Researcher: How does a binder grip a surface that mixes positively charged arginines with exposed aliphatic side chains? The site is on an RNA-binding S4 domain-containing protein from Alphaproteobacteria, and the binder is a nanobody, numbered sequentially rather than by an antibody scheme.

Target: MDRQRLDKWLWHARVVKTRTDAAALVAKGRVRINGARQTSPGHAVKAGEVLTITLDSRVRILKITGFAERRGDSAAARAIYVDLQPAPE

Starting nanobody: QLQLVESGGGLVQAGGSMRLSCAASGTYTIFSMGWHRQAPGKQRELVAKIIGGVPIYDDSVKGRFTISRDNTKNTVYLQMNSLKVEDTAVYYCAAELYPDEDELYWGQGTQVTVSS

Modeller: Every structure and outcome here is computed, not measured. Each mutant is compared with the incumbent, the best design so far, and its mutations carry forward only if it takes that place.

Researcher: What does P99->R do in the binder's CDR3?

Modeller: It gives a predicted loss. P99 rests against target T54 and V59, whereas the mutant has no reliable pose. Arginine may loosen the loop while adding charge to an already basic site.

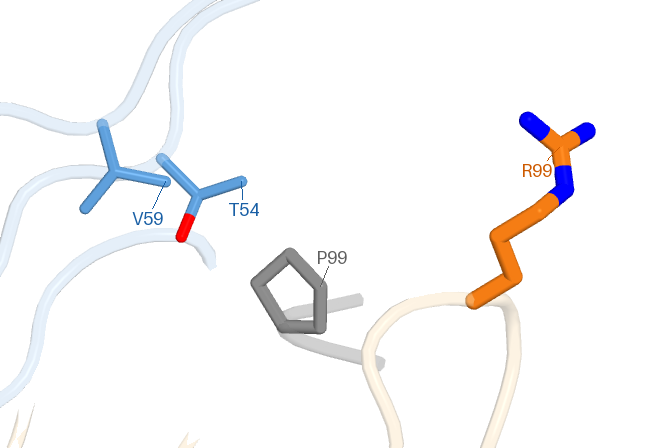
P99->R overlaid on the incumbent's pose near target T54 and V59, with the old side chain gray, the new orange and target residues blue. Each close-up shows one of several predicted models, with close polar atoms joined by dashes; the text counts only contacts that most of the models share.

Researcher: And V54->I in CDR2?

Modeller: Predicted binding is weaker. The valine sits against target I61 and L84; with isoleucine, placement becomes uncertain. That hydrophobic patch may lack room for another carbon.

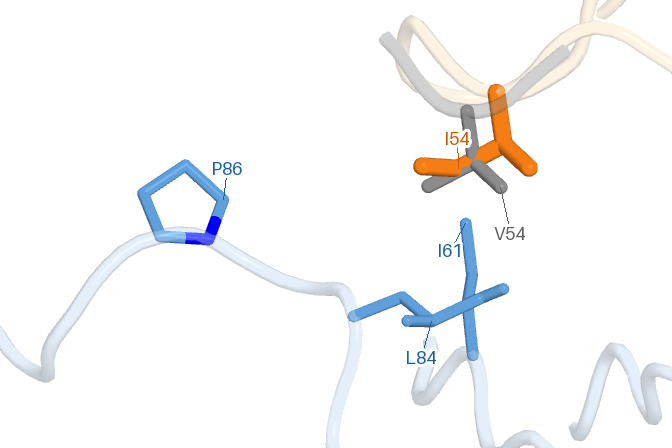
V54->I beside target I61, L84 and P86.

Researcher: What about P99->E?

Modeller: It is predicted to be deleterious. No dependable arrangement replaces proline's contacts with target T54 and V59. Since both charges lose, the ring's shape probably matters more than charge.

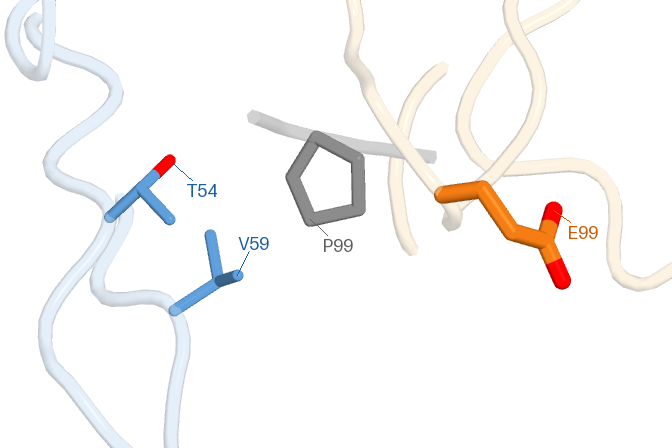
P99->E on the incumbent's pose, with target T54 and V59.

Researcher: How does I51->W fare in CDR2?

Modeller: It is expected to reduce affinity. I51 only brushes target R32, G35, T52 and I61, and the mutant cannot be placed confidently. Tryptophan may be too bulky there.

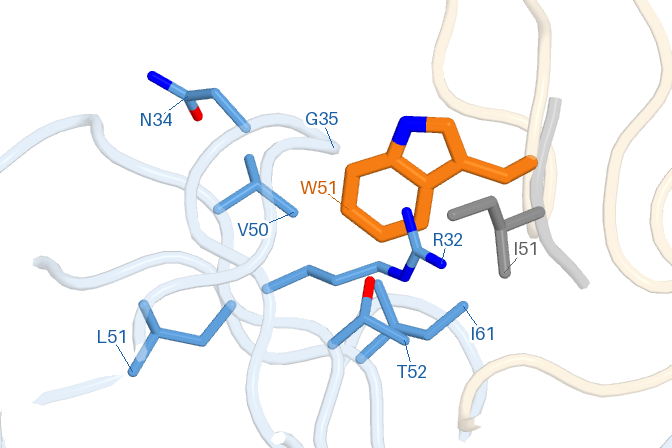
I51->W among target R32, G35, T52 and I61.

Researcher: And F31->M in CDR1?

Modeller: That is a predicted loss. F31 lies against target V59, while methionine leaves the complex ill defined. A flexible chain may substitute poorly for a flat ring.

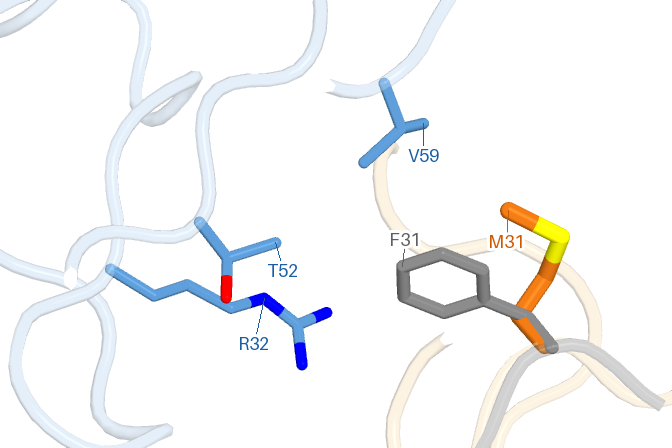
F31->M on the incumbent's pose, with target R32, T52 and V59.

Researcher: What happens with P99->Y?

Modeller: Predicted binding weakens, and the pose is unresolved. Tyrosine offers ample surface for target T54 and V59, but lacks proline's backbone constraint, which may support those contacts.

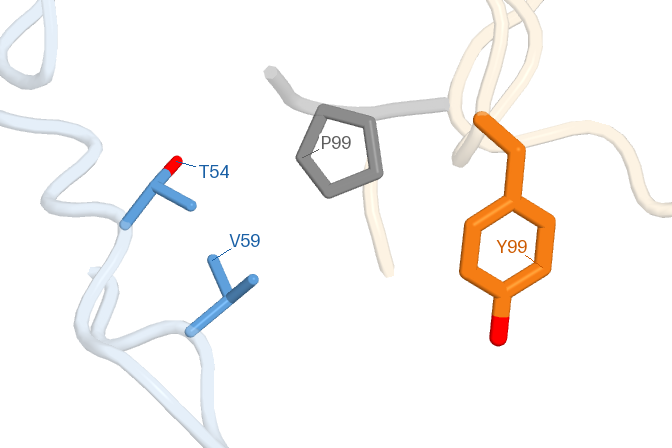
P99->Y on the incumbent's pose, with target T54 and V59.

Researcher: Suppose F31->H, I51->V and D100->S come together?

Modeller: The combination is predicted to be deleterious, with no trustworthy pose. It makes the ring at target V59 more polar, shortens binder residue 51 and removes the carboxylate paired with target R30. Their effects cannot be separated.

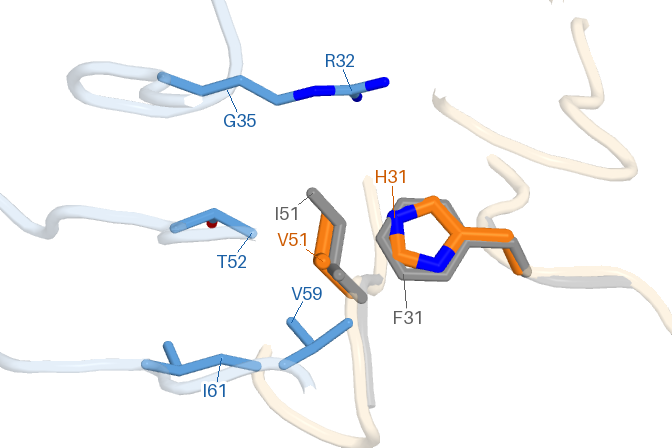
F31->H and I51->V on the incumbent's pose, with target R32, G35, T52, V59 and I61.

Researcher: And I51->H, I56->K and P99->Q?

Modeller: Together they are expected to reduce affinity. Three nonpolar side chains turn polar, including I56 against target N34 and P99 against target T54 and V59. The new contacts are uncertain, and no single mutation can be blamed.

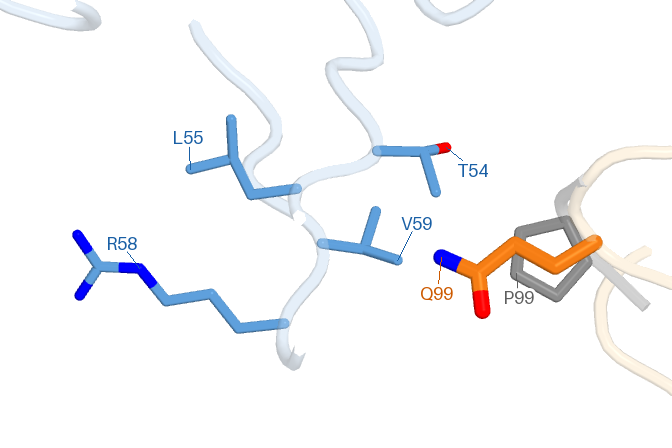
P99->Q on the incumbent's pose, with target T54, L55, R58 and V59.

Researcher: What does G52->R do in CDR2?

Modeller: It brings a predicted gain, and this mutant becomes the incumbent. Both residues make a backbone hydrogen bond to target Q85, so the contacts do not explain the difference. Replacing glycine may steady the loop.

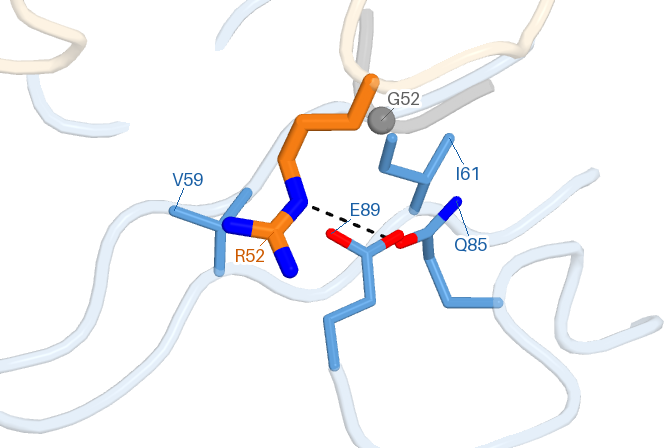
G52->R beside target V59, I61, Q85 and E89.

Researcher: And G53->R next door?

Modeller: It is predicted to be neutral, so G53 stays. Glycine has no consistent contact, and arginine only grazes target Q85. Binder R52 trades its hydrogen bond to Q85 for packing against target I61 and Q85, perhaps an even exchange.

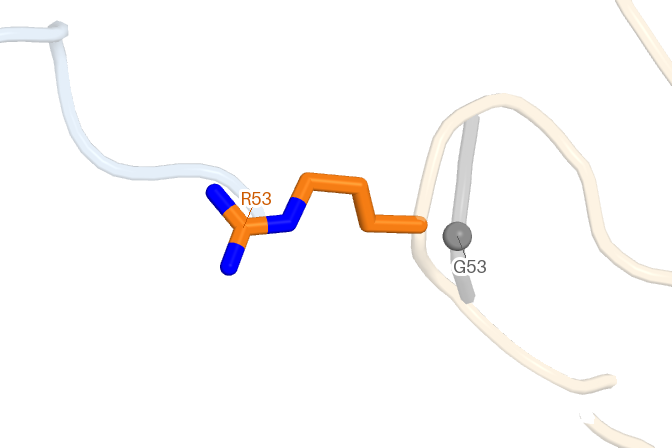
G53->R, with no target residue near enough to draw.

Researcher: How about I56->F in CDR2?

Modeller: Predicted binding is stronger, and F56 joins R52 in the incumbent. Isoleucine meets target N34, whereas phenylalanine also covers G35 and V50. The broad ring probably suits the surface left open by a glycine. Binder R52 also gains contact with target I61.

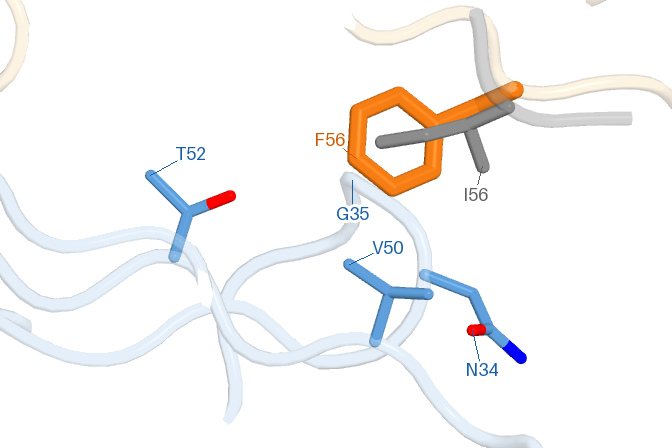
I56->F beside target N34, G35, V50 and T52.

Researcher: What does P99->H do on this background?

Modeller: The result is a predicted loss. Here P99 touches target T54 and makes backbone hydrogen bonds to target R32 and R37; histidine holds no steady contact. Packing of binder K49 on target G35 and binder R52 on target I61 also disappears, suggesting a disturbance that reaches CDR2.

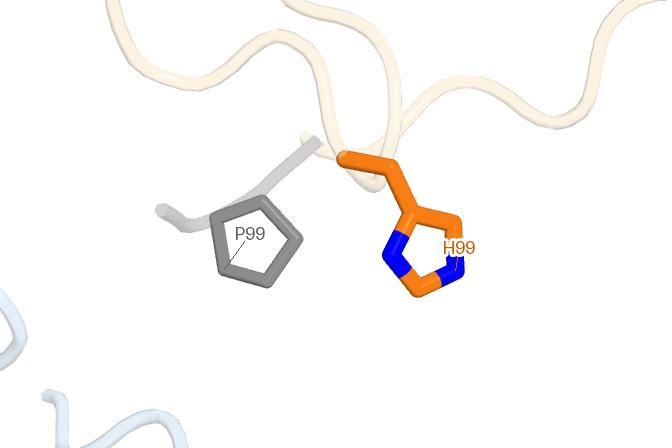
P99->H, with the old binder overlaid on the new pose and no target residue near enough to draw.

Researcher: And I51->T?

Modeller: Predicted binding is far weaker, with no settled pose. Isoleucine's light contacts with target R32, G35, T52 and I61 hardly explain so much. Its nonpolar bulk may support CDR2 itself.

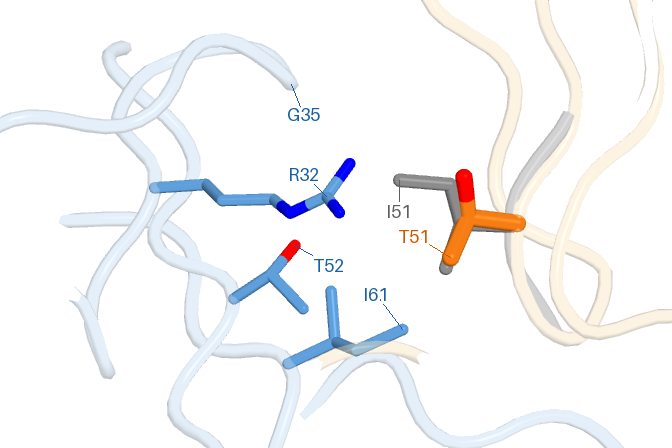
I51->T on the incumbent's pose, with target R32, G35, T52 and I61.

Researcher: What about D100->P in CDR3?

Modeller: It is expected to reduce affinity. In this incumbent D100 only skims target R30, R37 and T54, and proline skims R32 and R37. However, binder P99 loses its hydrogen bond to target R32 and its contact with T54, and binder R52 leaves target I61. Consecutive prolines may distort the loop.

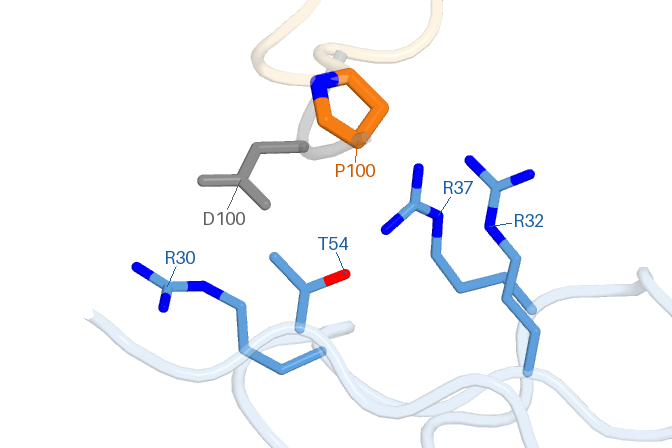
D100->P beside target R30, R32, R37 and T54.

Researcher: How does I51->F fare?

Modeller: It gives a large predicted loss. Isoleucine's glancing contacts give way to an uncertain pose. Phenylalanine is also hydrophobic, so alongside tryptophan and threonine, this suggests that size and shape matter.

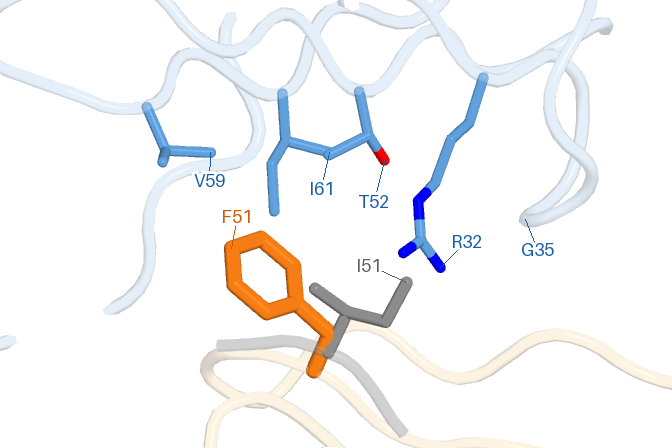
I51->F on the incumbent's pose, with target R32, G35, T52, V59 and I61.

Researcher: And F31->I, R52->H and D100->S together?

Modeller: They are predicted to be strongly deleterious, leaving no reliable placement. Binder F31 and R52 both lean on target V59, with R52 also reaching I61. Reshaping both may uncover that patch, though the lost carboxylate could contribute.

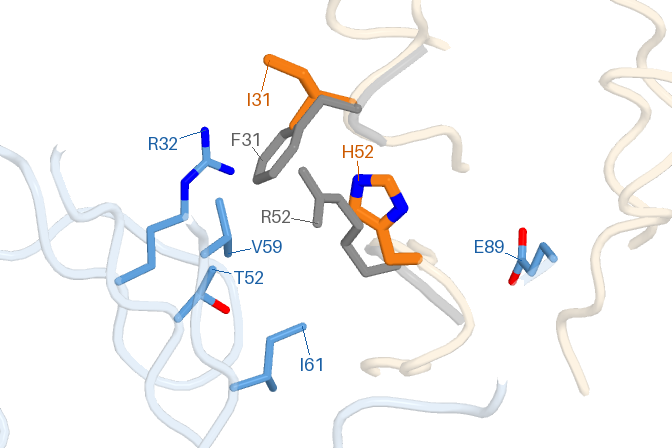
R52->H and F31->I on the incumbent's pose, with target R32, T52, V59 and I61.

Researcher: What of K49->Q, F56->P and D100->T?

Modeller: Predicted binding is much weaker, and the geometry is unresolved. K49 sits near the like charge of target R32, but also touches target G35 and hydrogen-bonds to its backbone. Any relief from repulsion may be outweighed by losing that lysine, the F56 ring or the aspartate.

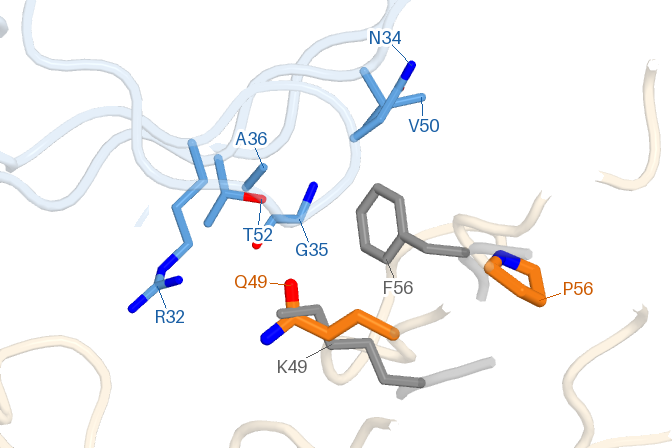
K49->Q and F56->P near target R32, N34, G35 and V50.

Researcher: And E96->R in CDR3?

Modeller: It is expected to reduce affinity sharply. E96 forms a salt bridge with target R32, and the mutant finds no convincing pose. Reversing the charge probably turns attraction into repulsion.

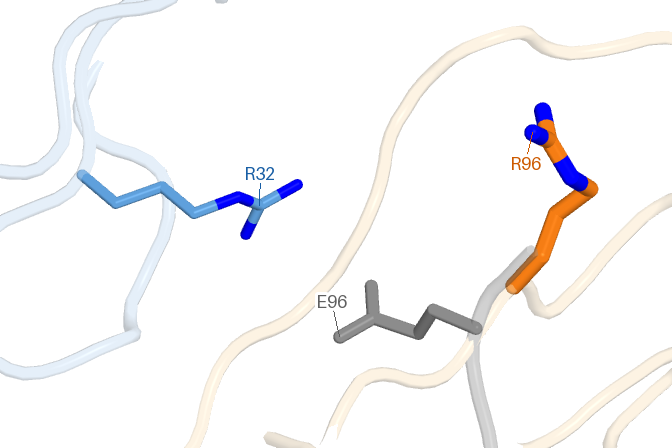
E96->R beside target R32.

Researcher: What about R52->L, Y98->N and E101->V?

Modeller: They give a predicted gain, and all three enter the incumbent. R52 lay against target V59 and I61; leucine meets V59 and Q85, with a backbone hydrogen bond to Q85. Binder residue 98 still has no steady contact, and 101 still only grazes target R37. Binder E96 gains a salt bridge to R37 as binder D102 loses one, and P99 loses its hydrogen bond to target R32. Leucine plausibly suits the aliphatic patch, but no mutant isolates its contribution.

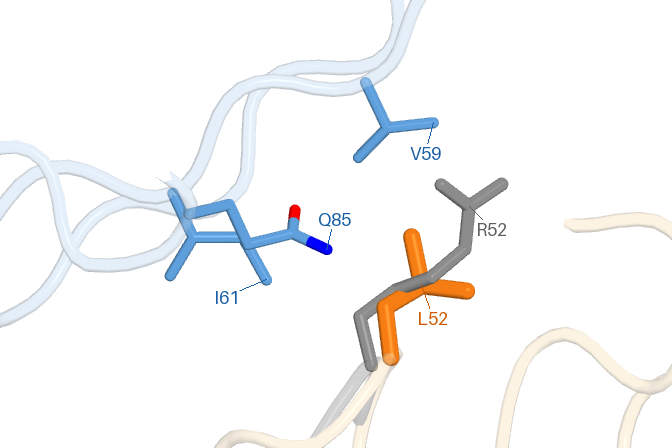
R52->L beside target V59, I61 and Q85.

Researcher: Which design ranks highest overall?

Modeller: This one, carrying G52->L, I56->F, Y98->N and E101->V relative to the start. Its predicted binding is far stronger than the start's, though the modelled interface is only moderately confident.

Final nanobody: QLQLVESGGGLVQAGGSMRLSCAASGTYTIFSMGWHRQAPGKQRELVAKIILGVPFYDDSVKGRFTISRDNTKNTVYLQMNSLKVEDTAVYYCAAELNPDVDELYWGQGTQVTVSS

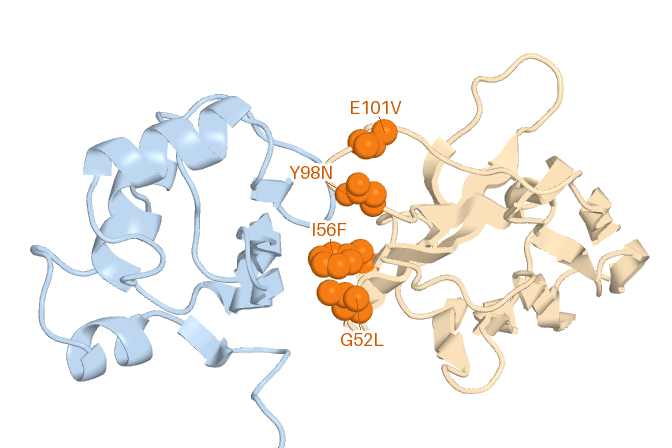
The final complex, with the target pale blue, the binder pale orange and side chains differing from the start as orange spheres.

Researcher: So what does this target want from a binder?

Modeller: The predictions favor closely fitted nonpolar side chains: F31 against target R32, T54 and V59, V54 against target I61 and L84, and F56 across target N34, G35 and V50. At binder position 52, they prefer arginine to glycine, and the top design has leucine against target V59 and Q85.

They also favor acids facing the arginines, with E96 pairing with target R32 and R37 and, less consistently, D100 with target R30. Binder P99, against target T54 and R37, outranks every replacement tried, as does I51 despite its faint contacts. The predictions argue against replacing either, putting positive charge at binder position 96, enlarging V54 or giving up the F31 ring.